The target is a thioredoxin domain-containing protein from Flavobacteriales.

Target sequence: MKNITFLITLFGMIWANAQQDLAQLNAAFAQNPKPILIEFTTDWCGYCLLQNKKIHQDQKLLAILENDFYFIELDAESDKSYHFLQREFLPNPDFPHQKTHTLVEAFVQENETVAYPFWVLLSTDLMIEWSYSGYIAPNNLSKMLNINTKD

Starting binder: MSVRELIRASLRRLREILERDDEANFERAYRAEMERLIEALRELGVEYYEDPDSEEPDGGRYLYARDPDGNVYVFLYPPAQ

The two are predicted to dock like this:
């Protein structure tokens, strides 16, 4: 019988295990660097529902994310520390009056307004390739990841 | 009903629409939920504001709101249709 429940070892896991997911990412990146795609979400983000459904339904995109990238979903408003690669990022120091996590703030460019989902693509050298606020249809996400090698 | 409870109810409704894989209905429903959020903020006397410096070329804006429990929300407020 087909088992459609979430696989804990897959990218795009829900927030409940962010510390375990980050530990797995950190170990995998140290052994075999690949670009990292981060989706920051919140528990009040309506477009994040559409985004996650469309990614989960696209088995070709999921396979590419699993093979060529490290894809992780993180709570943008967590009150927990994030140990991301070799650095620790703390919750917002003004929590709960400001909840945007310091890891999110590390990726926000000057004068950028953050709305969710908030996306960051990091190269294997950990440079920001791009960031983006909002819903990205799977076909457009594939193009932004340079998956279409083209013509 | 608190703002957070209204948001949870809105997310449940949006999930039901997504079960039909109907993106056009989702965008319409999302706008309706934003209007409900604005009304709930007004009824609670909760401060909210748009950031005029972040207006997108198409007229979209970001809405900032703080509920009584101290939660801060940042929503894309879509341009007028």
């Amino acid at each position: 019988m087909k088992n459609i429940t979430f696989l804990i070892t897959l990218f795009g896991m829900i927030w409940a295990n962010a510390q375990q997911d980050l530990a797995q990412l950190n170990a995998a990146f140290a052994q075999n660097p690949k670009p990292i795609l981060i989706e920051f979400t919140t528990d009040w983000c309506g477009y994040c529902l559409l985004q996650n459904k469309k990614i989960h339904q696209d088995q070709k995109l999921l396979a590419i994310l699993e093979n060529d990238f490290y894809f992780i979903e993180l709570d943008a408003e967590s009150d927990k520390s994030y140990h991301f690669l070799q650095r620790e990022f703390l919750p917002n120091p003004d929590f709960p009056h400001q909840k945007t996590h310091t890891l999110v703030e590390a990726f926000v460019q000057e004068n950028e307004t953050v709305a969710y989902p908030f996306w960051v693509l990091l190269s294997t050298d950990l440079m920001i390739e791009w960031s983006y606020s909002g819903y990205i249809a799977p076909n457009n996400l594939s193009k932004m990841l340079n998956i279409n090698t083209k013509d | 009903m608190s703002v957070r409870e209204l948001i949870r109810a809105s997310l449940r409704r949006l999930r039901e629409i997504l079960e039909r894989d109907d993106e056009a209905n989702f965008e319409r429903a999302y706008r309706a939920e934003m209007e409900r959020l604005i009304e709930a903020l007004r009824e609670l006397g909760v401060e909210y504001y748009e950031d005029p410096d972040s207006e997108e070329p198409d007229g979209g804006r970001y809405l900032y709101a703080r509920d009584p429990d101290g939660n801060v929300y940042v929503f894309l407020y879509p341009p007028a249709q």

All structures and outcomes here are computed, and any verdict on binding reflects the quality of a modelled interface, untested by experiment.

## Variant 1

With R4->L + G70->H, the binder is expected to be weaker than the starting design, which remains the reference. R4, in the binder's first helix, forms a salt bridge with target D43, while G70, in its third strand, just brushes target P96 and H97. The variant cannot be placed reliably on the target, and the two substitutions cannot be judged separately.

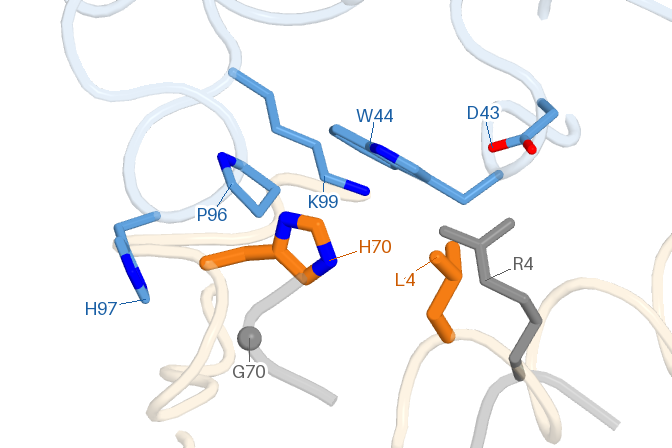
R4->L + G70->H near target D43, W44, P96, H97 and K99, with old side chains in gray, new ones in orange and target residues in blue. Only one of the repeated predictions is pictured each time, with dashes for its possible hydrogen bonds; only those that persist from model to model count as bonds in the text.

## Variant 2

E47->D is predicted to be harmless, and the reference stays. Neither acid at this binder loop position makes lasting contact with the target. Binder Y62, Y64 and V74 pick up contacts with target S133, T113 and A115, respectively, without changing the outcome.

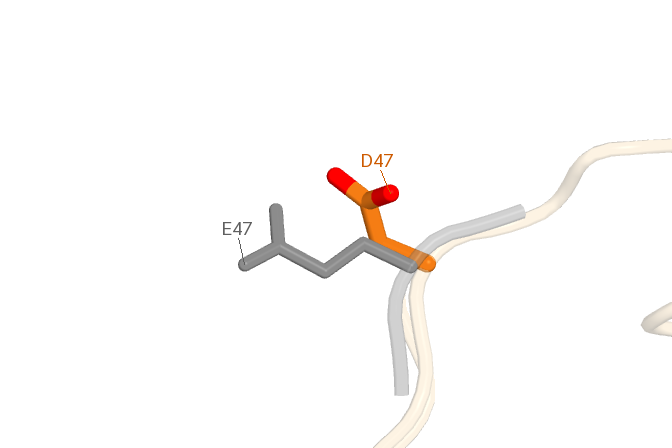
E47->D, with the old binder laid onto the new pose and no target residue near enough to draw.

## Variant 3

R4->A leaves predicted binding about level and is not kept. Alanine gives up the salt bridge to target D43, but also removes a positive charge from beside target K99. The two effects may cancel, or this ion pair may simply contribute little.

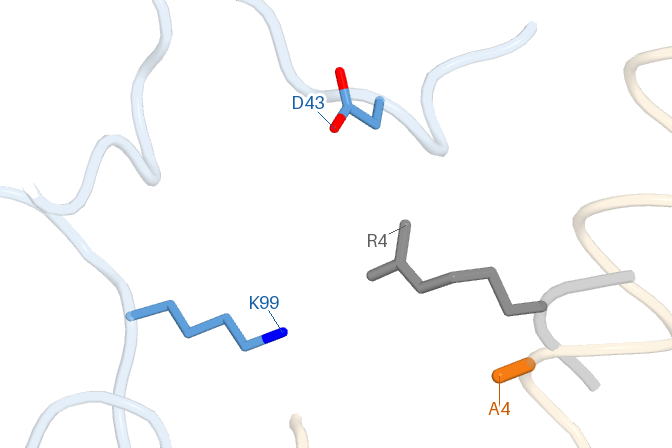
R4->A with target D43 and K99.

## Variant 4

F26->Y + E27->D gives a poorer predicted binder and is dropped. Both positions lie in the binder's second helix, where F26 rests against target Y47 and L50, and E27 grazes target Y47. The variant has no dependable docked structure. A hydroxyl in a hydrophobic contact could be responsible, as could aspartate's low helix propensity.

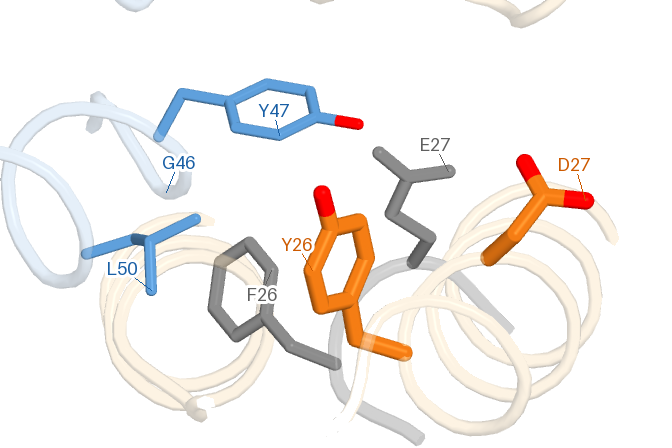
F26->Y + E27->D laid onto the earlier design's pose, with target G46, Y47 and L50.

## Variant 5

The pair R4->H + Y64->Q is predicted to be harmless, leaving the reference in place. Histidine keeps only a faint contact with target D43, and glutamine, in the binder's second strand, loses the tyrosine's marginal touch on target T113. Again the salt bridge looks dispensable.

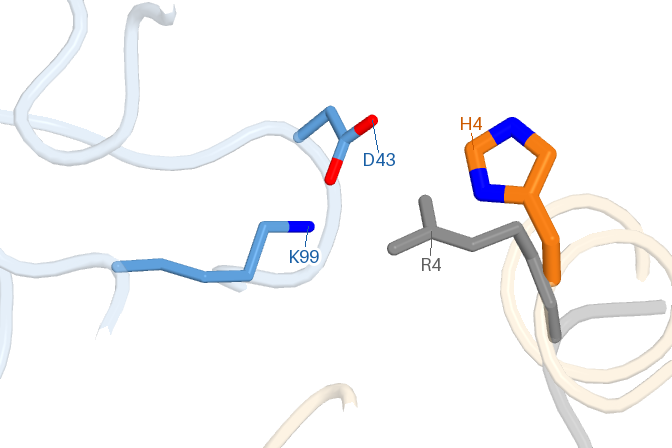
R4->H with target D43 and K99.

## Variant 6

L18->F + E23->R is predicted to diminish binding greatly and is discarded. L18, in the binder's first helix, nestles against target L49, L50 and K53, with a backbone hydrogen bond to that lysine. E23, in the second helix, lies at the fringe of target L50, K54 and Y135. No trustworthy binding mode emerges for the variant. Phenylalanine may be too bulky, or arginine may be repelled by target K54, but neither is tested alone.

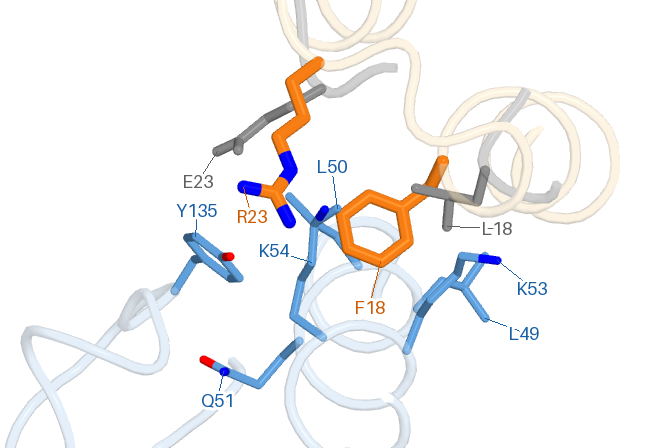
L18->F + E23->R laid onto the earlier design's pose, with target L49, L50, K53, K54 and Y135.

## Variant 7

I17->V yields a better predicted binder and becomes the reference. Neither residue at this position in the binder's first helix has a consistent target contact, so the contacts do not explain the gain. An indirect effect on the neighbouring L18 is possible.

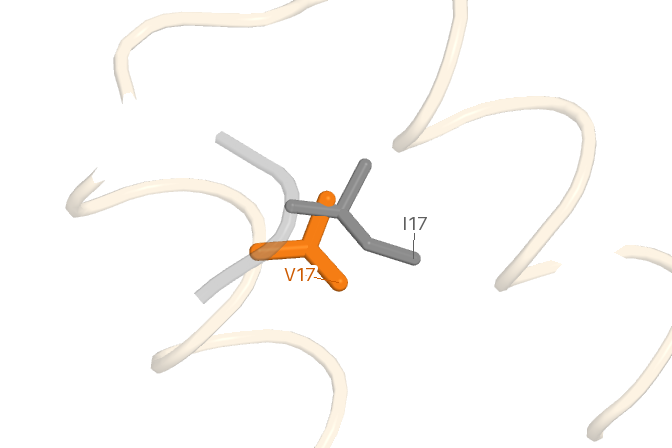
I17->V, with no target residue near enough to draw.

## Variant 8

E27->Y is predicted to be harmful and is not carried forward. The glutamate only skims target Y47, whereas the tyrosine leans on target L50. Binder L11 and R15 gain contacts with target C45 and L49, respectively, while binder F26 loses target Y47. The ring may disturb how the second helix sits; evidently, added contacts need not improve the prediction.

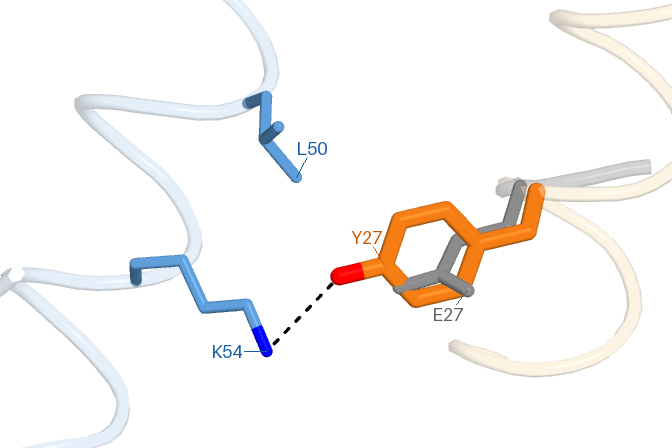
E27->Y, with the old binder laid onto the new pose, beside target L50 and K54.

## Variant 9

Y62->S is expected to make a weaker binder, so the tyrosine stays. From the binder's second strand, its ring covers target A115, whereas serine makes no persistent contact. Binder L76 takes up contact with that alanine, but apparently does not make up for the missing ring.

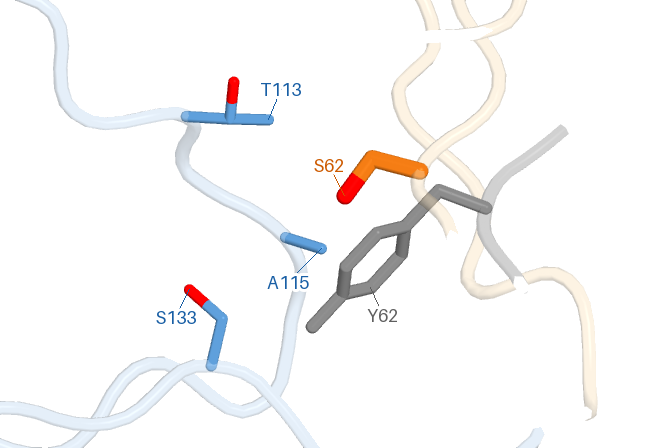
Y62->S with target T113, A115 and S133.

## Variant 10

R4->K makes no real difference to predicted binding and is not adopted. In the current reference, the arginine forms salt bridges with target D43 and E77. Lysine loses these yet remains near the like-charged target K99, and binder R15 gains contact with target L49. This adds to the evidence that the arginine's ion pairs matter little.

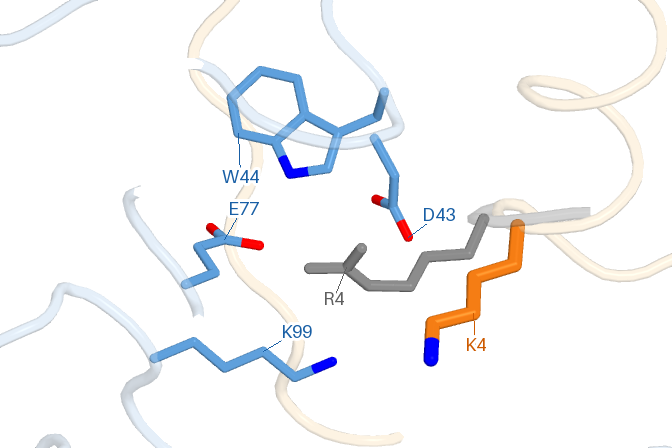
R4->K with target D43, W44, E77 and K99.

## Variant 11

G70->H on its own is predicted to be harmless, and the reference is unchanged. Glycine lightly touches target H97, and histidine adds only a glancing contact with target Q98. This suggests that the loss in variant 1 came from R4->L or from the combination, although the background now differs by I17->V.

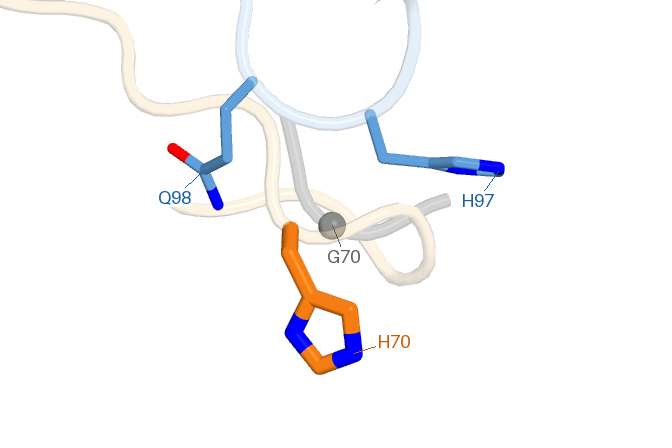
G70->H with target H97 and Q98.

## Variant 12

F26->Y alone produces a far poorer predicted binder and is rejected. The phenylalanine sits against target Y47 and L50, and with tyrosine the complex can no longer be modelled with confidence. The only addition is a hydroxyl, which probably finds no room or no hydrogen-bond partner there. This substitution could well account for variant 4.

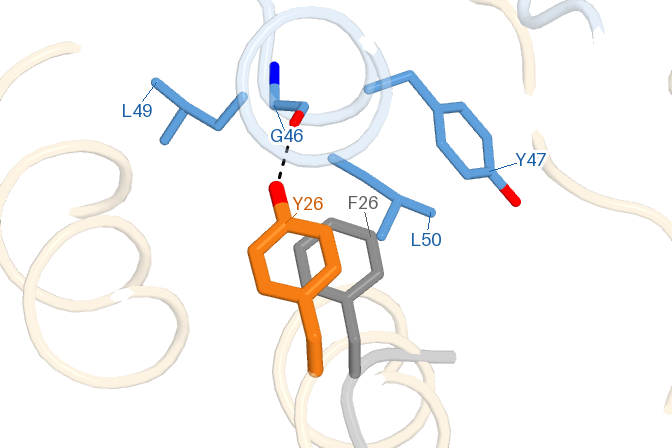
F26->Y with target G46, Y47, L49 and L50.

## Variant 13

E27->K is predicted to boost binding, and this variant takes over as the reference. Lysine makes only light contact with target Y47 and L50, much as glutamate did with the former. Binder R15 gains target L49, and binder F26 shifts from target Y47 to L49.

Since F26 also left that tyrosine in variant 8, its departure alone explains neither result. A flexible, helix-friendly lysine may suit this edge better than an acid or a rigid ring, but the contacts give no firm reason.

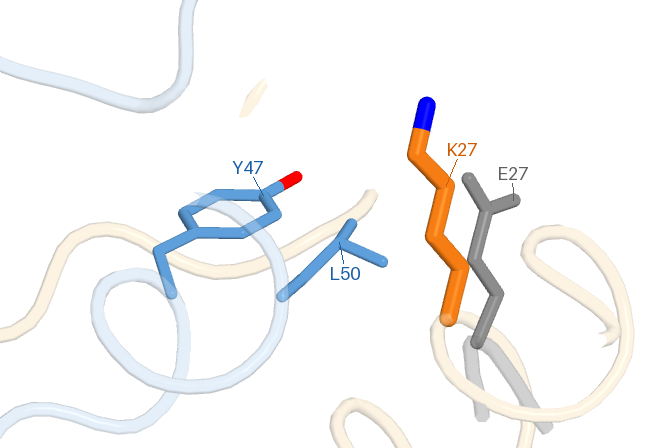
E27->K with target Y47 and L50.

## Variant 14

A9->E + G60->H is expected to be a stronger binder and is carried forward as the reference. Position 9, in the binder's first helix, stays clear of the target before and after. In a binder loop, G60 has no stable contact, but H60 lies against target Y47 and hydrogen-bonds to it.

Binder K27 also settles on target Y47 as binder L76 leaves it, and binder E23 gains a hydrogen bond to target Y135. Histidine's polar ring is a natural partner for tyrosine, but without separate variants neither substitution can take the credit.

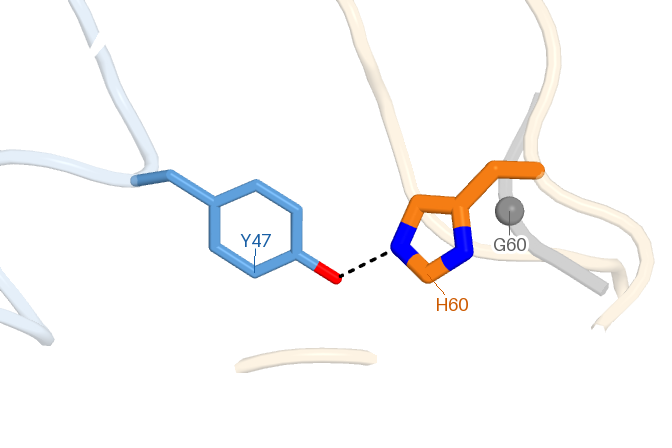
G60->H with target Y47.

## Variant 15

Y64->F is predicted to be harmless and is not retained. Removing the hydroxyl turns a slight touch on target T113 into closer packing, to no evident benefit. Together with variant 5, this suggests that binder position 64 is tolerant.

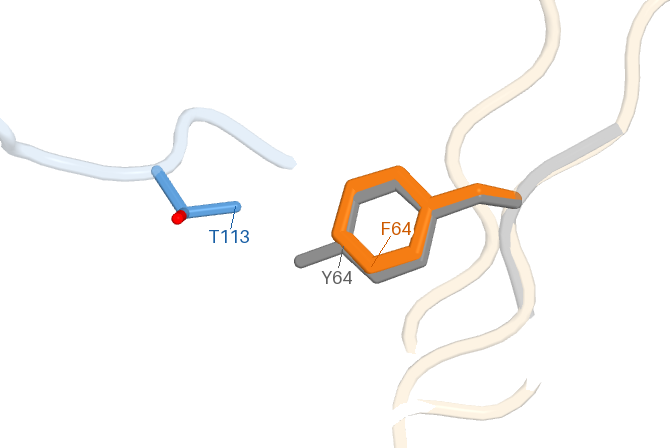
Y64->F with target T113.

## Variant 16

Predicted binding holds steady with D69->E, and the reference stands. The aspartate, in a binder loop, only just reaches target H97, and the longer glutamate has no regular partner. Losing so marginal a contact seems to cost nothing.

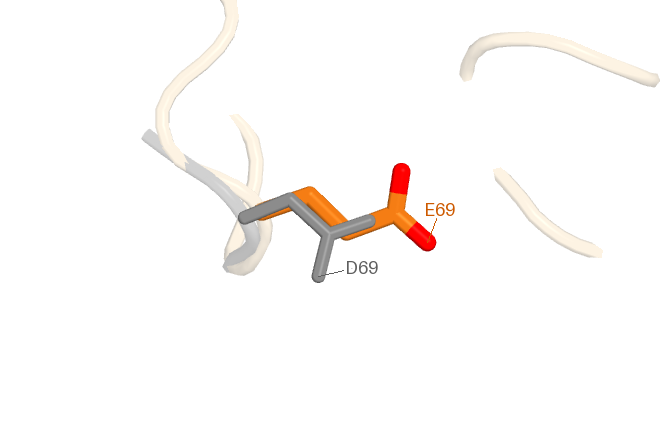
D69->E, with no target residue near enough to draw.

## Variant 17

L76->P is predicted to be very harmful and is set aside. L76, in the binder's third strand, lies on target A115, while the proline meets target Y47 instead. Binder H60 loses both its hydrogen bond and its packing with that tyrosine, and binder L11 loses target L49.

Binder Y62 and V74 move onto target A115, and F26 regains target Y47, without rescuing the design. Proline lacks a backbone NH and probably distorts the strand, unsettling the wider interface.

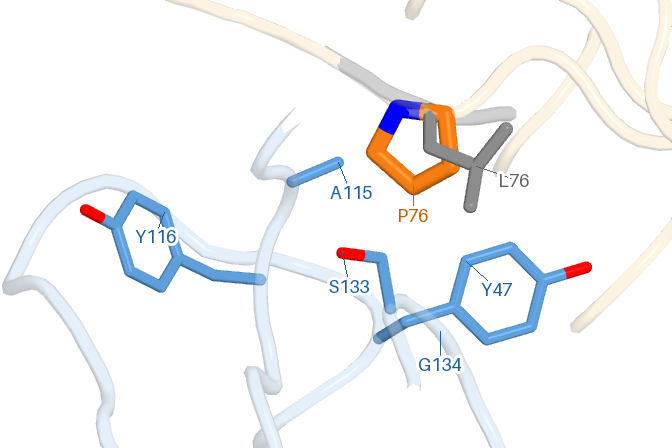
L76->P with target Y47, A115, Y116, S133 and G134.

## Variant 18

With L11->Y + L76->Y, the design is expected to be a much weaker binder, and the leucines stay. L11, in the binder's first helix, fits against target W44 and L49, while Y11 spreads over target D43 to G46 as well as L49. Y76 leaves target A115 for Y47, G134 and Y135.

Binder E23 loses its hold on target Y135, and K27 its packing on target Y47, despite new contacts from binder R8, D21 and F26. The larger rings may force a less favorable fit, though their shares cannot be separated.

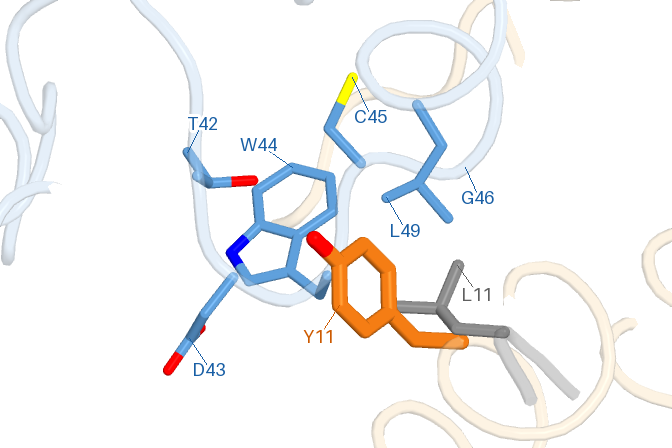
L11->Y with target T42, D43, W44, C45, G46 and L49.

## Variant 19

F75->L is predicted to diminish binding sharply and is not kept. From the binder's third strand, F75 presses on target W44, a contact that leucine fails to maintain. The hydrogen bond from binder E23 to target Y135 also disappears, and new contacts of binder Y62 and V74 with target A115 do not compensate. The tryptophan appears to need the reach and flat face of an aromatic partner.

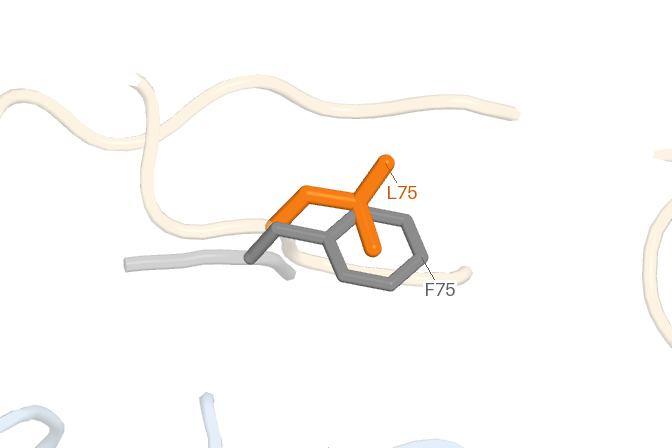
F75->L, with the old binder laid onto the new pose and no target residue near enough to draw.

## Final design

The best design overall is variant 14, which carries A9->E + I17->V + E27->K + G60->H. It is a far better predicted binder than the start, with a confidently modelled interface.

Final binder: MSVRELIRESLRRLREVLERDDEANFKRAYRAEMERLIEALRELGVEYYEDPDSEEPDGHRYLYARDPDGNVYVFLYPPAQ

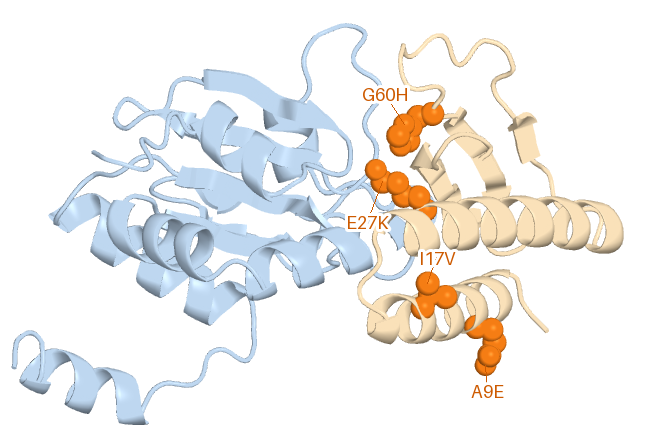
The final complex, with the target in pale blue, the binder in pale orange and the side chains that differ from the start as orange spheres.

## What the target wants

The predictions favor hydrophobic cover for target W44 and for the helical face bearing Y47, L49 and L50. Binder I7, L11, Y73 and F75 surround the tryptophan, while L11, R15, L18, F26 and Y30 cover the helix. Phenylalanine at binder positions 26 and 75 has the clearest support. Leucine is the safer choice at 11 and 18, although both were changed only in pairs. Beside target T113 and A115, the models prefer a large side chain at binder position 62 and leucine at 76.

Around this core, the favored design places histidine at binder position 60 and lysine at 27, both against target Y47. Binder D21, E23 and N71 hydrogen-bond to target Q57, Y135 and K99, respectively, though their separate contributions are untested. Valine at binder position 17 is favored for reasons the contacts leave open. Binder positions 47, 64, 69 and 70 accept the substitutions tried, and position 4 can do without its salt bridges, though leucine there remains suspect.

The predictions argue against a hydroxyl on the ring at binder position 26, tyrosine at 27, smaller side chains at 62 or 75, proline at 76, and the bulky pairs tried at 11 with 76 and 18 with 23. They favor preserving the close fit of the core over simply adding contacts.